# A nanobody against CutA, substitution by substitution

The target was the divalent-cation tolerance protein CutA from Betaproteobacteria.

Target sequence: MNPILIITNMPDKMRALTLAEKLISKRLAACVNVQAECTSVYRWQDKIETTREVPIFIKTLAQHYIQVEKAIKAAHPDELPEIITVPISGGLPAYLRWIADETLILDKK

Starting nanobody, numbered sequentially rather than by an antibody scheme: EVQLVESGGGLVQAGESLRLSCAASGSSISGNSVGWYRQPPGKQREGVAAILTSGYIDYAESVKGRFAISKANAKNTVYLQMNSLRPEDTAVYYCKVDVDLDDYWGQGTQVTVSS

The predicted pose of the binder on its target:
Amino acid sequence: MNPILIITNMPDKMRALTLAEKLISKRLAACVNVQAECTSVYRWQDKIETTREVPIFIKTLAQHYIQVEKAIKAAHPDELPEIITVPISGGLPAYLRWIADETLILDKK
Amino acid sequence: EVQLVESGGGLVQAGESLRLSCAASGSSISGNSVGWYRQPPGKQREGVAAILTSGYIDYAESVKGRFAISKANAKNTVYLQMNSLRPEDTAVYYCKVDVDLDDYWGQGTQVTVSS
């Protein structure tokens, strides 16, 4: 199993919560942590932007990345939403197994 | 096909109330999260209120205590009661339903609040 953490920022808490519930209900993630609001500072189209965003941490398996990416893009208003993955190199074995068990999709299309 | 039709918008004076309705067809709202968003003039669409499938209700800070979201599953309809309206509430209001991995939006209803 290849557990990963997917990190993205939603423009507000409401979009973060609805995306989180969607990912859980479709078994595309085992857990989604919706964080407190943060301030993001970055350059975009040659301007320095300051925005408030809600980071979310999505715990899943690497095999689900593409569908999670699609769900994030569908829910996100920006043309280039922040989406990165971090491999989970280790952890409590029972917790990592739980991630795999909760993301087991049995739907055959 | 999922279709959402908003109604109840209009022109009102500050301090007055409006009730928005969103009639859904093609899918049940009873198993899906539902919400209201708005797009103020010249700004991006922003969240107003949502009911998650768990029953958890979230409101934007700017509308807490003034707006109330509800739904009638038997009528497949989502409501937004908007009290103590302010000019900054002027926007096109959109209903949203999350079905599977897709979001479905209505065409919007205009709410204009004059001072």

All structures and binding outcomes here were predicted by computation, not measured.

## L52M + D100I

For the L52M + D100I variant, predicted affinity fell relative to the starting nanobody, the first working design. In the binder's CDR2, L52 had packed against target L17, T18 and E21, while D100 in CDR3 had formed a salt bridge with target K26. The candidate could not be placed reliably, so neither substitution could be singled out.

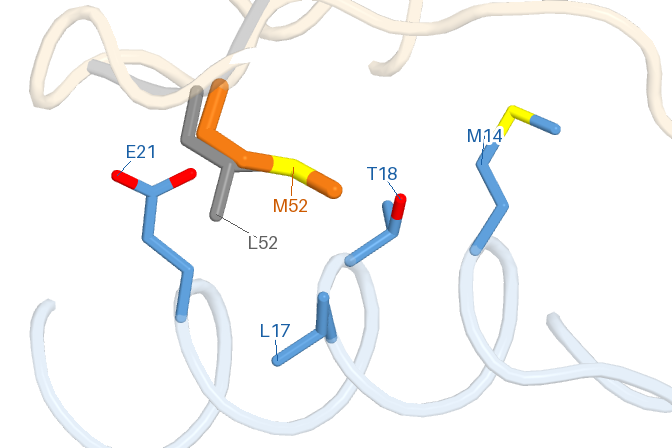
Binder L52M near target M14, L17, T18 and E21, with the old side chain gray, the new one orange and target residues blue. In every panel, a dashed line is a polar contact in that particular model; the text counts only contacts that most of the models share.

## L52F

The L52F form of the binder was predicted to grip the target less tightly than the working design. No dependable binding arrangement emerged. Phenylalanine is hydrophobic like leucine, but its broad, rigid ring may have fitted poorly against the target's helical L17, T18 and E21.

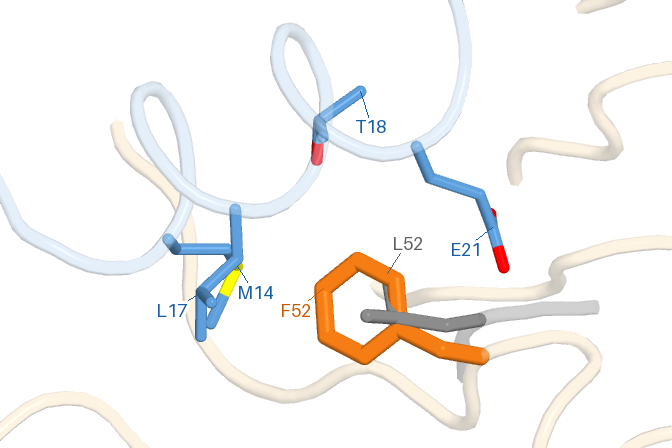
Binder L52F beside target M14, L17, T18 and E21.

## T53N + D103L

With T53N + D103L, the modelled complex seemed more loosely bound. Binder T53, in CDR2, had hydrogen-bonded to target E21, and D103, in CDR3, had paired with target K22. Leucine could not keep that salt bridge, but the candidate's position was too uncertain to reveal which change mattered.

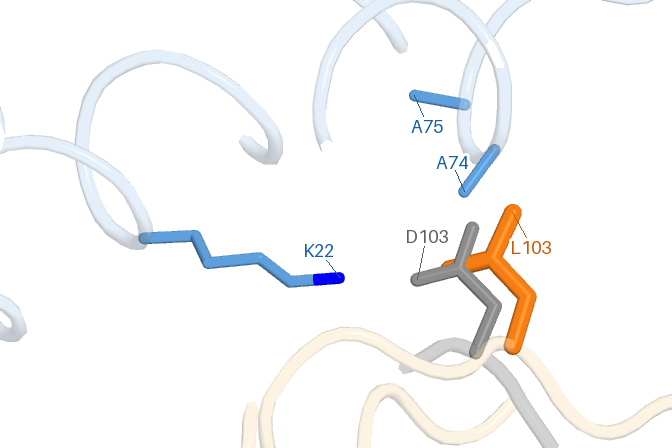
Binder D103L with target K22, A74 and A75.

## T53A + D100G

Compared with the working design, the binder carrying T53A + D100G showed a gain in predicted affinity. Binder A53 kept the backbone hydrogen bond to target E21 but gave up threonine's side-chain bond and packing. G100 lost the salt bridge to target K26 and only grazed K22 and K26. These losses did not explain the gain, though they suggested that neither original side chain was essential. Both substitutions entered the working design.

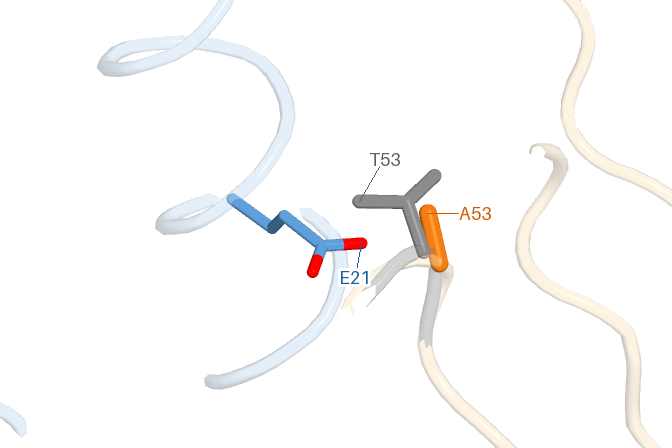
Binder T53A next to target E21.

## L52F + A53H

L52F + A53H was expected to lower affinity sharply. Binder L52 had rested on target L17 and E21, and A53 had bonded to E21 through its backbone. The candidate had no credible docking position. Two adjacent rings may have crowded this part of CDR2, although L52F had already been unfavorable alone.

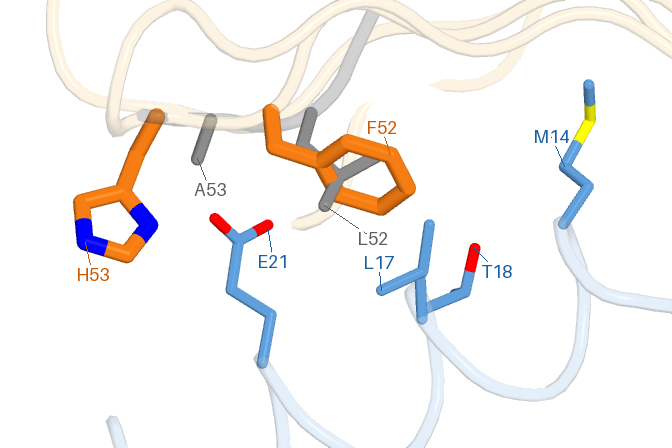
Binder L52F + A53H facing target M14, L17, T18 and E21.

## S54N + D58E

For the S54N + D58E variant, predicted affinity rose greatly. In the binder's CDR2, N54 kept the backbone hydrogen bond to target E21 but lost serine's side-chain bond. E58 preserved aspartate's salt bridge with target K13 and, being one carbon longer, extended its packing from L17 to K13 and M14. Elsewhere, binder K96 gained a hydrogen bond to target T18, and binder L52 stopped packing on E21. The pair was carried forward, with the credit undivided.

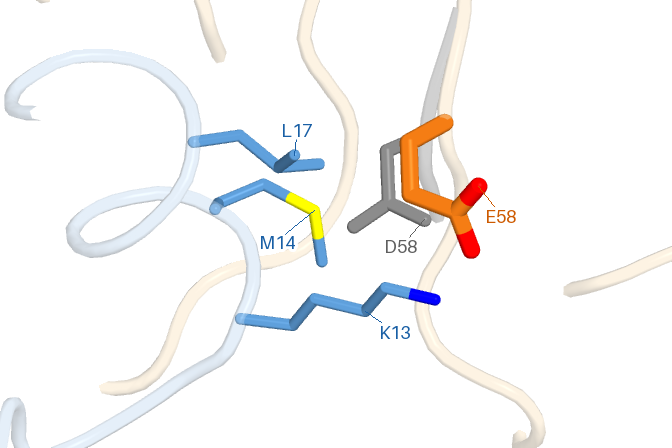
Binder D58E alongside target K13, M14 and L17.

## S33A

The S33A form was predicted to grip the target more tightly. In the binder's CDR1, serine's hydrogen bond to target E21 gave way to alanine packing against target T18. Binder L52 regained its packing on E21, while binder D98 exchanged a salt bridge with target K22 for a hydrogen bond to T18. A small nonpolar group may have let the surfaces settle together better than a hydroxyl did. S33A joined the working design.

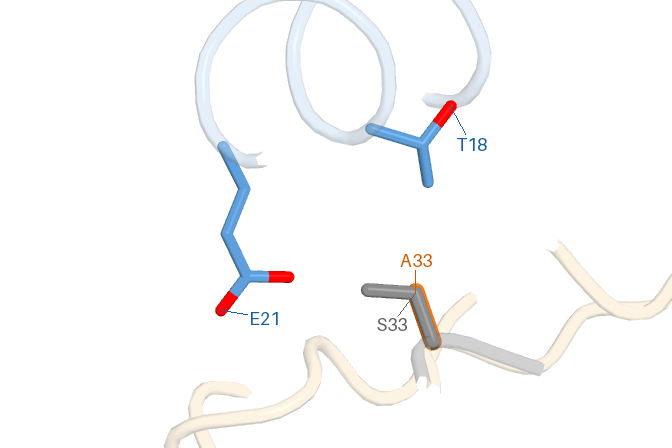
Binder S33A near target T18 and E21.

## E58F + L101Y

With E58F + L101Y, the modelled complex seemed far more loosely bound. Phenylalanine removed the binder charge that had paired with target K13, and tyrosine replaced a CDR3 leucine that had lain against target K22 and K26. Lost charge pairing or added bulk could have been responsible, but no trustworthy arrangement was available to distinguish them.

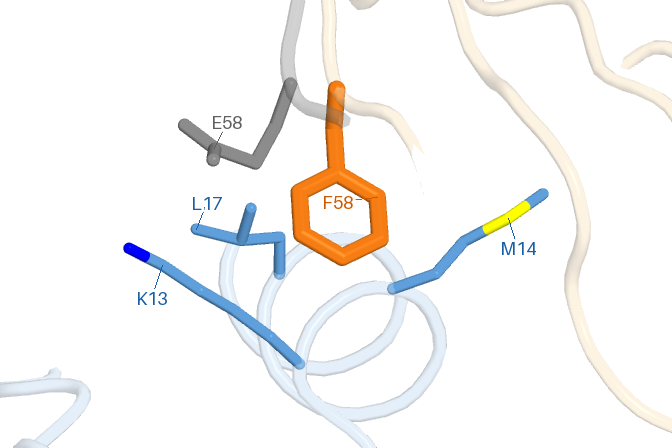
Binder E58F with target K13, M14 and L17.

## Y56W + E58Q

Against the working design, the binder carrying Y56W + E58Q showed a large loss of predicted affinity. It also docked differently. In the binder's CDR2, Y56 had only brushed target L17, whereas W56 lay against target Q63. Binder Q58 met target L106 instead of K13, M14 and L17. Glutamine has glutamate's reach without its charge, so losing the K13 salt bridge may have loosened the original orientation, though tryptophan could also have driven the move.

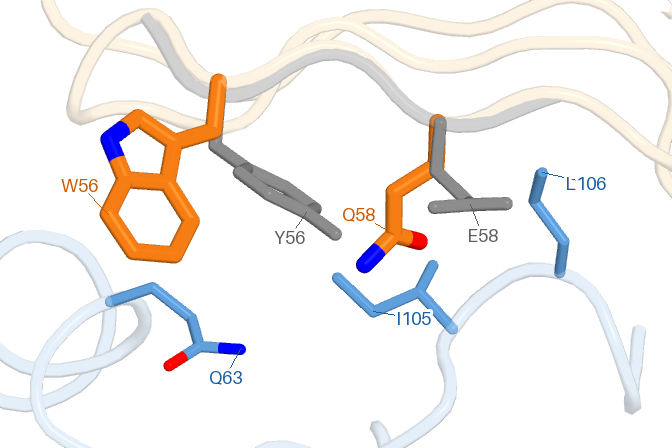
Binder Y56W + E58Q with target Q63, I105 and L106, the old binder laid onto the new pose.

## A50V + Y56I

A50V + Y56I was expected to leave affinity about intact. Binder V50, in CDR2, packed on target M14 as alanine had, and I56 made no lasting contact in place of tyrosine's faint one with target L17. The aromatic ring therefore appeared dispensable, unless the two effects had cancelled. Neither substitution was kept.

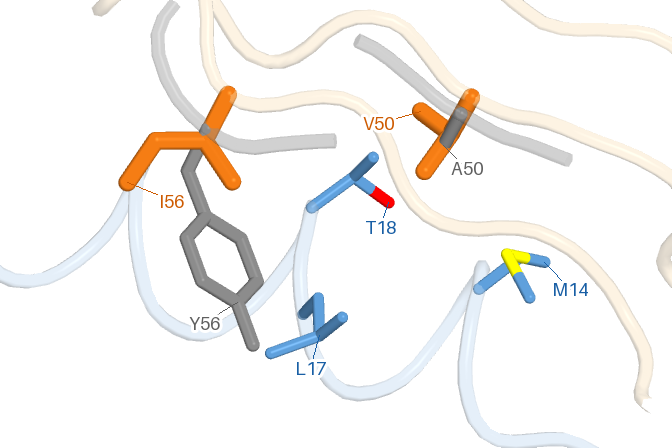
Binder A50V + Y56I near target M14, L17 and T18.

## K96L + D103S

For the K96L + D103S variant, predicted affinity fell steeply. In the binder's CDR3, L96 lost lysine's hydrogen bond to target T18 and found no stable partner, while S103 reduced the salt bridge with target K22 to a hydrogen bond. Binder D98 regained its bridge to K22, but binder A33, Y37 and R45 lost contacts with target T18, M14 and R15, respectively. The disturbance thus seemed to spread into the framework.

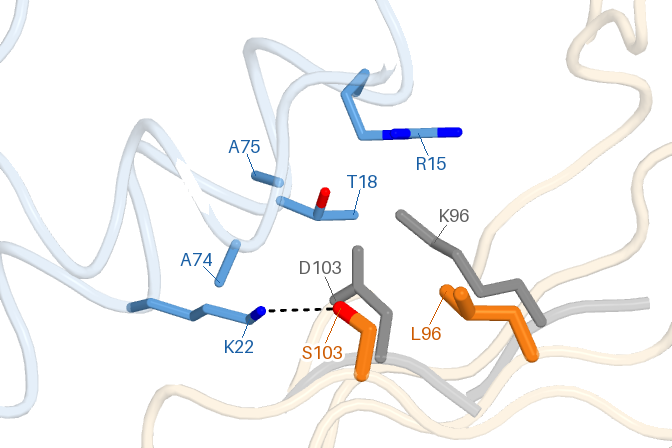
Binder K96L + D103S with target R15, T18, K22, A74 and A75.

## L52I + D103Y

The L52I + D103Y form was predicted to grip the target much less tightly. Isoleucine branches closer to the backbone than leucine, which may have spoiled the fit against target L17, T18 and E21. Tyrosine also replaced a binder salt bridge to target K22 with an uncharged ring. The binding geometry was unresolved, leaving both explanations open.

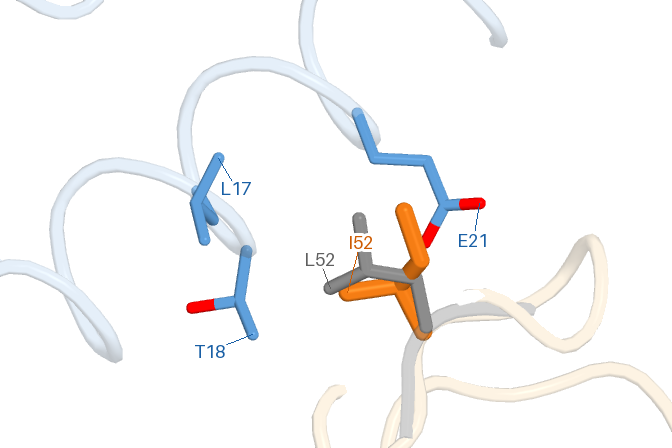
Binder L52I near target L17, T18 and E21, the variant laid onto the earlier design's pose.

## A33S + L52R

With A33S + L52R, the modelled complex seemed much more loosely bound. The candidate reversed a favorable substitution beside target T18 and put a long, charged side chain where binder L52 had packed. Arginine might in principle have paired with target E21, but no convincing complex emerged to support that.

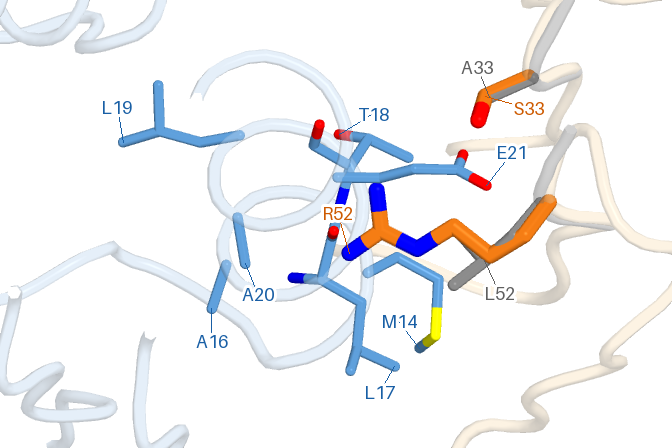
Binder A33S + L52R with target M14 and A16 through E21, the variant laid onto the earlier design's pose.

## L52P + E58F

Relative to the working design, the binder carrying L52P + E58F showed a severe loss of predicted affinity. Both replaced residues had packed on target L17, and binder E58 had also paired with target K13. Proline may additionally have distorted the CDR2 backbone leading to target E21, although the candidate's placement was too doubtful to tell.

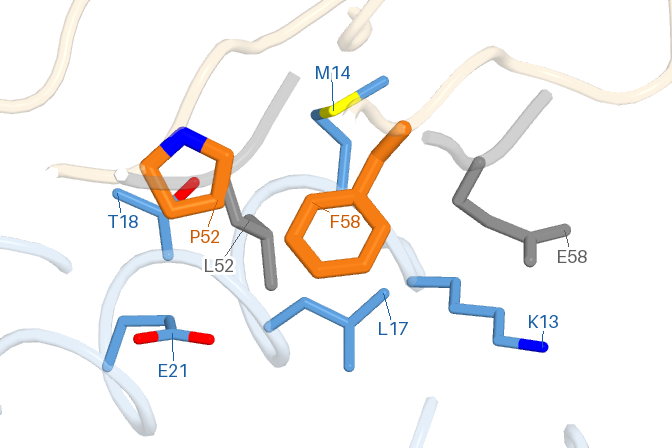
Binder L52P + E58F beside target K13, M14, L17, T18 and E21.

## A50V + D103G

A50V + D103G was expected to raise affinity. Binder V50 again packed on target M14. G103 gave up the salt bridge to target K22, and binder D98 formed one instead, now packing on target T18 rather than hydrogen-bonding to it. Binder A33 and K96 lost their T18 contacts, and K96 lay near the like-charged K22.

These mixed changes did not clearly explain the gain. Valine may have covered methionine better, or glycine may have let CDR3 adjust, but neither was tested alone. Both entered the working design.

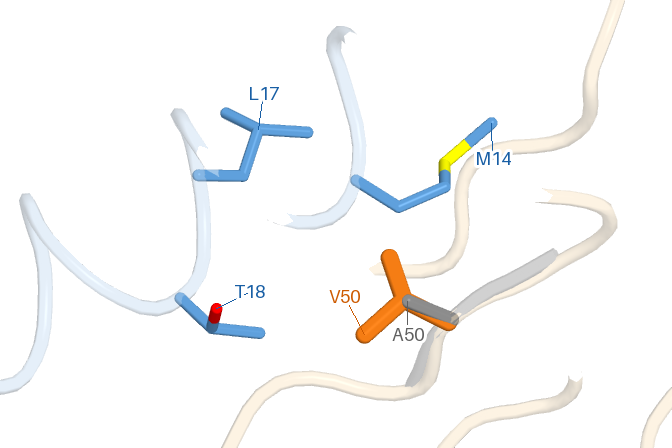
Binder A50V near target M14, L17 and T18.

## E58D

For the E58D variant, predicted affinity stayed about level, and the working design kept glutamate. The shorter binder side chain lost contact with target M14 but retained the K13 salt bridge and packing on K13 and L17. Charge therefore seemed to matter more than length. This also hinted that S54N had contributed to the earlier large gain, although the surrounding sequence had since changed.

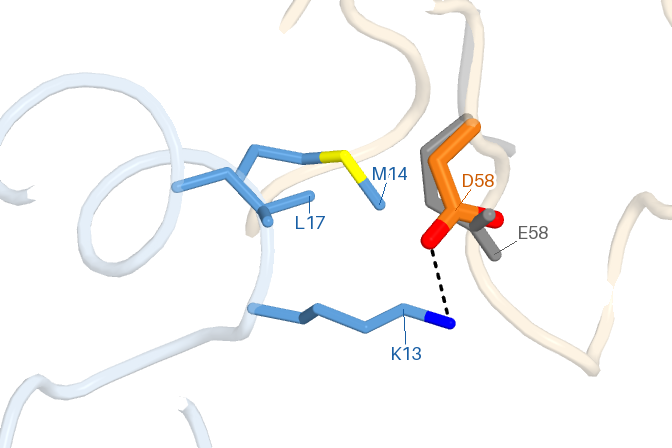
Binder E58D with target K13, M14 and L17.

## E58H + L101H

The E58H + L101H form was predicted to grip the target less tightly. Binder H58 still packed on target K13, M14 and L17 but formed no salt bridge. H101 hydrogen-bonded to and packed on target K26, losing leucine's contacts with K22 and L28. Binder L52 also left target T18, and binder K96 moved away from K22. The result was consistent with a need for negative charge at position 58, without isolating it.

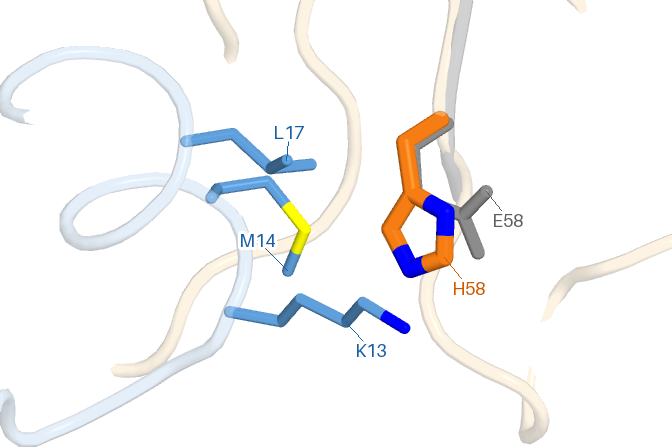
Binder E58H against target K13, M14 and L17.

## L101D + D102E

With L101D + D102E, the modelled complex seemed about as tightly bound as the working design. Binder D101 traded packing on target K22, K26 and L28 for a salt bridge with K26, while position 102 remained marginal to K22. The backbone of binder G100 gained a hydrogen bond to K22, and binder K96 drew away from that lysine, but binder L52 and D98 lost packing on target T18 and K22, respectively. Polar gains may have balanced the lost packing, and the pair was not adopted.

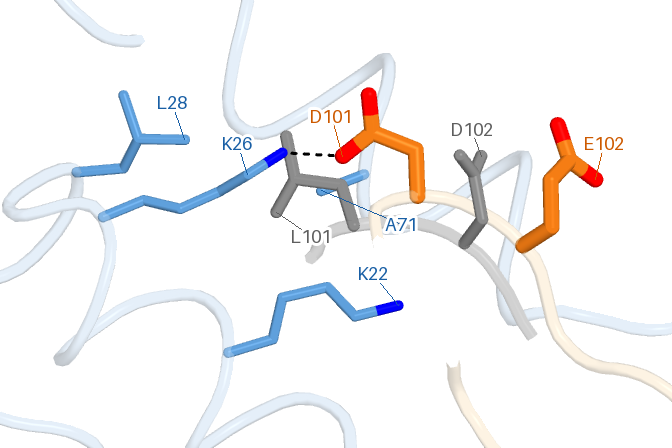
Binder L101D + D102E near target K22, K26, L28 and A71.

## A53G + D98W

Compared with the working design, the binder carrying A53G + D98W showed a large loss of predicted affinity. Binder G53 preserved the backbone hydrogen bond to target E21. W98 still packed on target T18 and K22 but could not form aspartate's salt bridge, while binder Y37 lost contact with target M14 and binder K96 left K22. With D103 already gone, removing K22's remaining acidic partner was a plausible cause, though glycine could also have loosened CDR2.

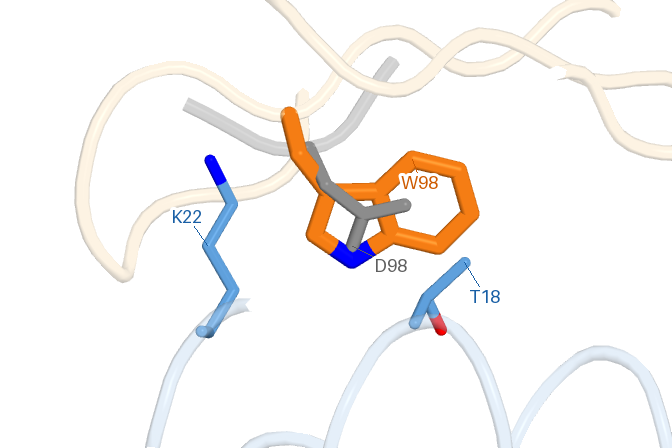
Binder D98W with target T18 and K22.

## What the predictions favor

The best design overall carried S33A + A50V + T53A + S54N + D58E + D100G + D103G. Its interface was modelled with confidence, and its predicted binding was far stronger than that of the starting nanobody.

Final sequence: EVQLVESGGGLVQAGESLRLSCAASGSSISGNAVGWYRQPPGKQREGVAVILANGYIEYAESVKGRFAISKANAKNTVYLQMNSLRPEDTAVYYCKVDVGLDGYWGQGTQVTVSS

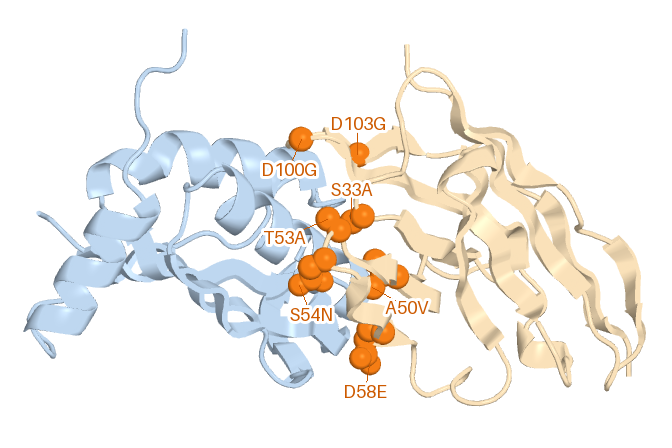
The whole final complex, with the target pale blue, the binder pale orange and side chains that differ from the start as orange spheres.

The predictions favored compact nonpolar groups against the target's helical M14, L17 and T18: leucine at binder position 52, alanine at 33, and valine or alanine at 50. Binder Y37 added packing on target M14 and R15. Backbone hydrogen bonds ran from binder R45 and G47 to target R15 and D12, respectively, and from binder A53 and N54 to target E21, where side-chain bonds appeared unnecessary.

On either side of this patch, the predictions favored an acid for each of two target lysines: glutamate or aspartate at binder position 58 for K13, and aspartate at 98 for K22. Further acids at binder 100 and 103 could give way to glycine. Near target K26, binder 101 accepted either leucine's packing or, alongside D102E, aspartate's salt bridge.

The changes to avoid were replacing binder L52, removing the charge at 58 or 98, and introducing bulky rings at these contacts. Most of that evidence came from paired substitutions, but every such candidate was predicted to bind less well.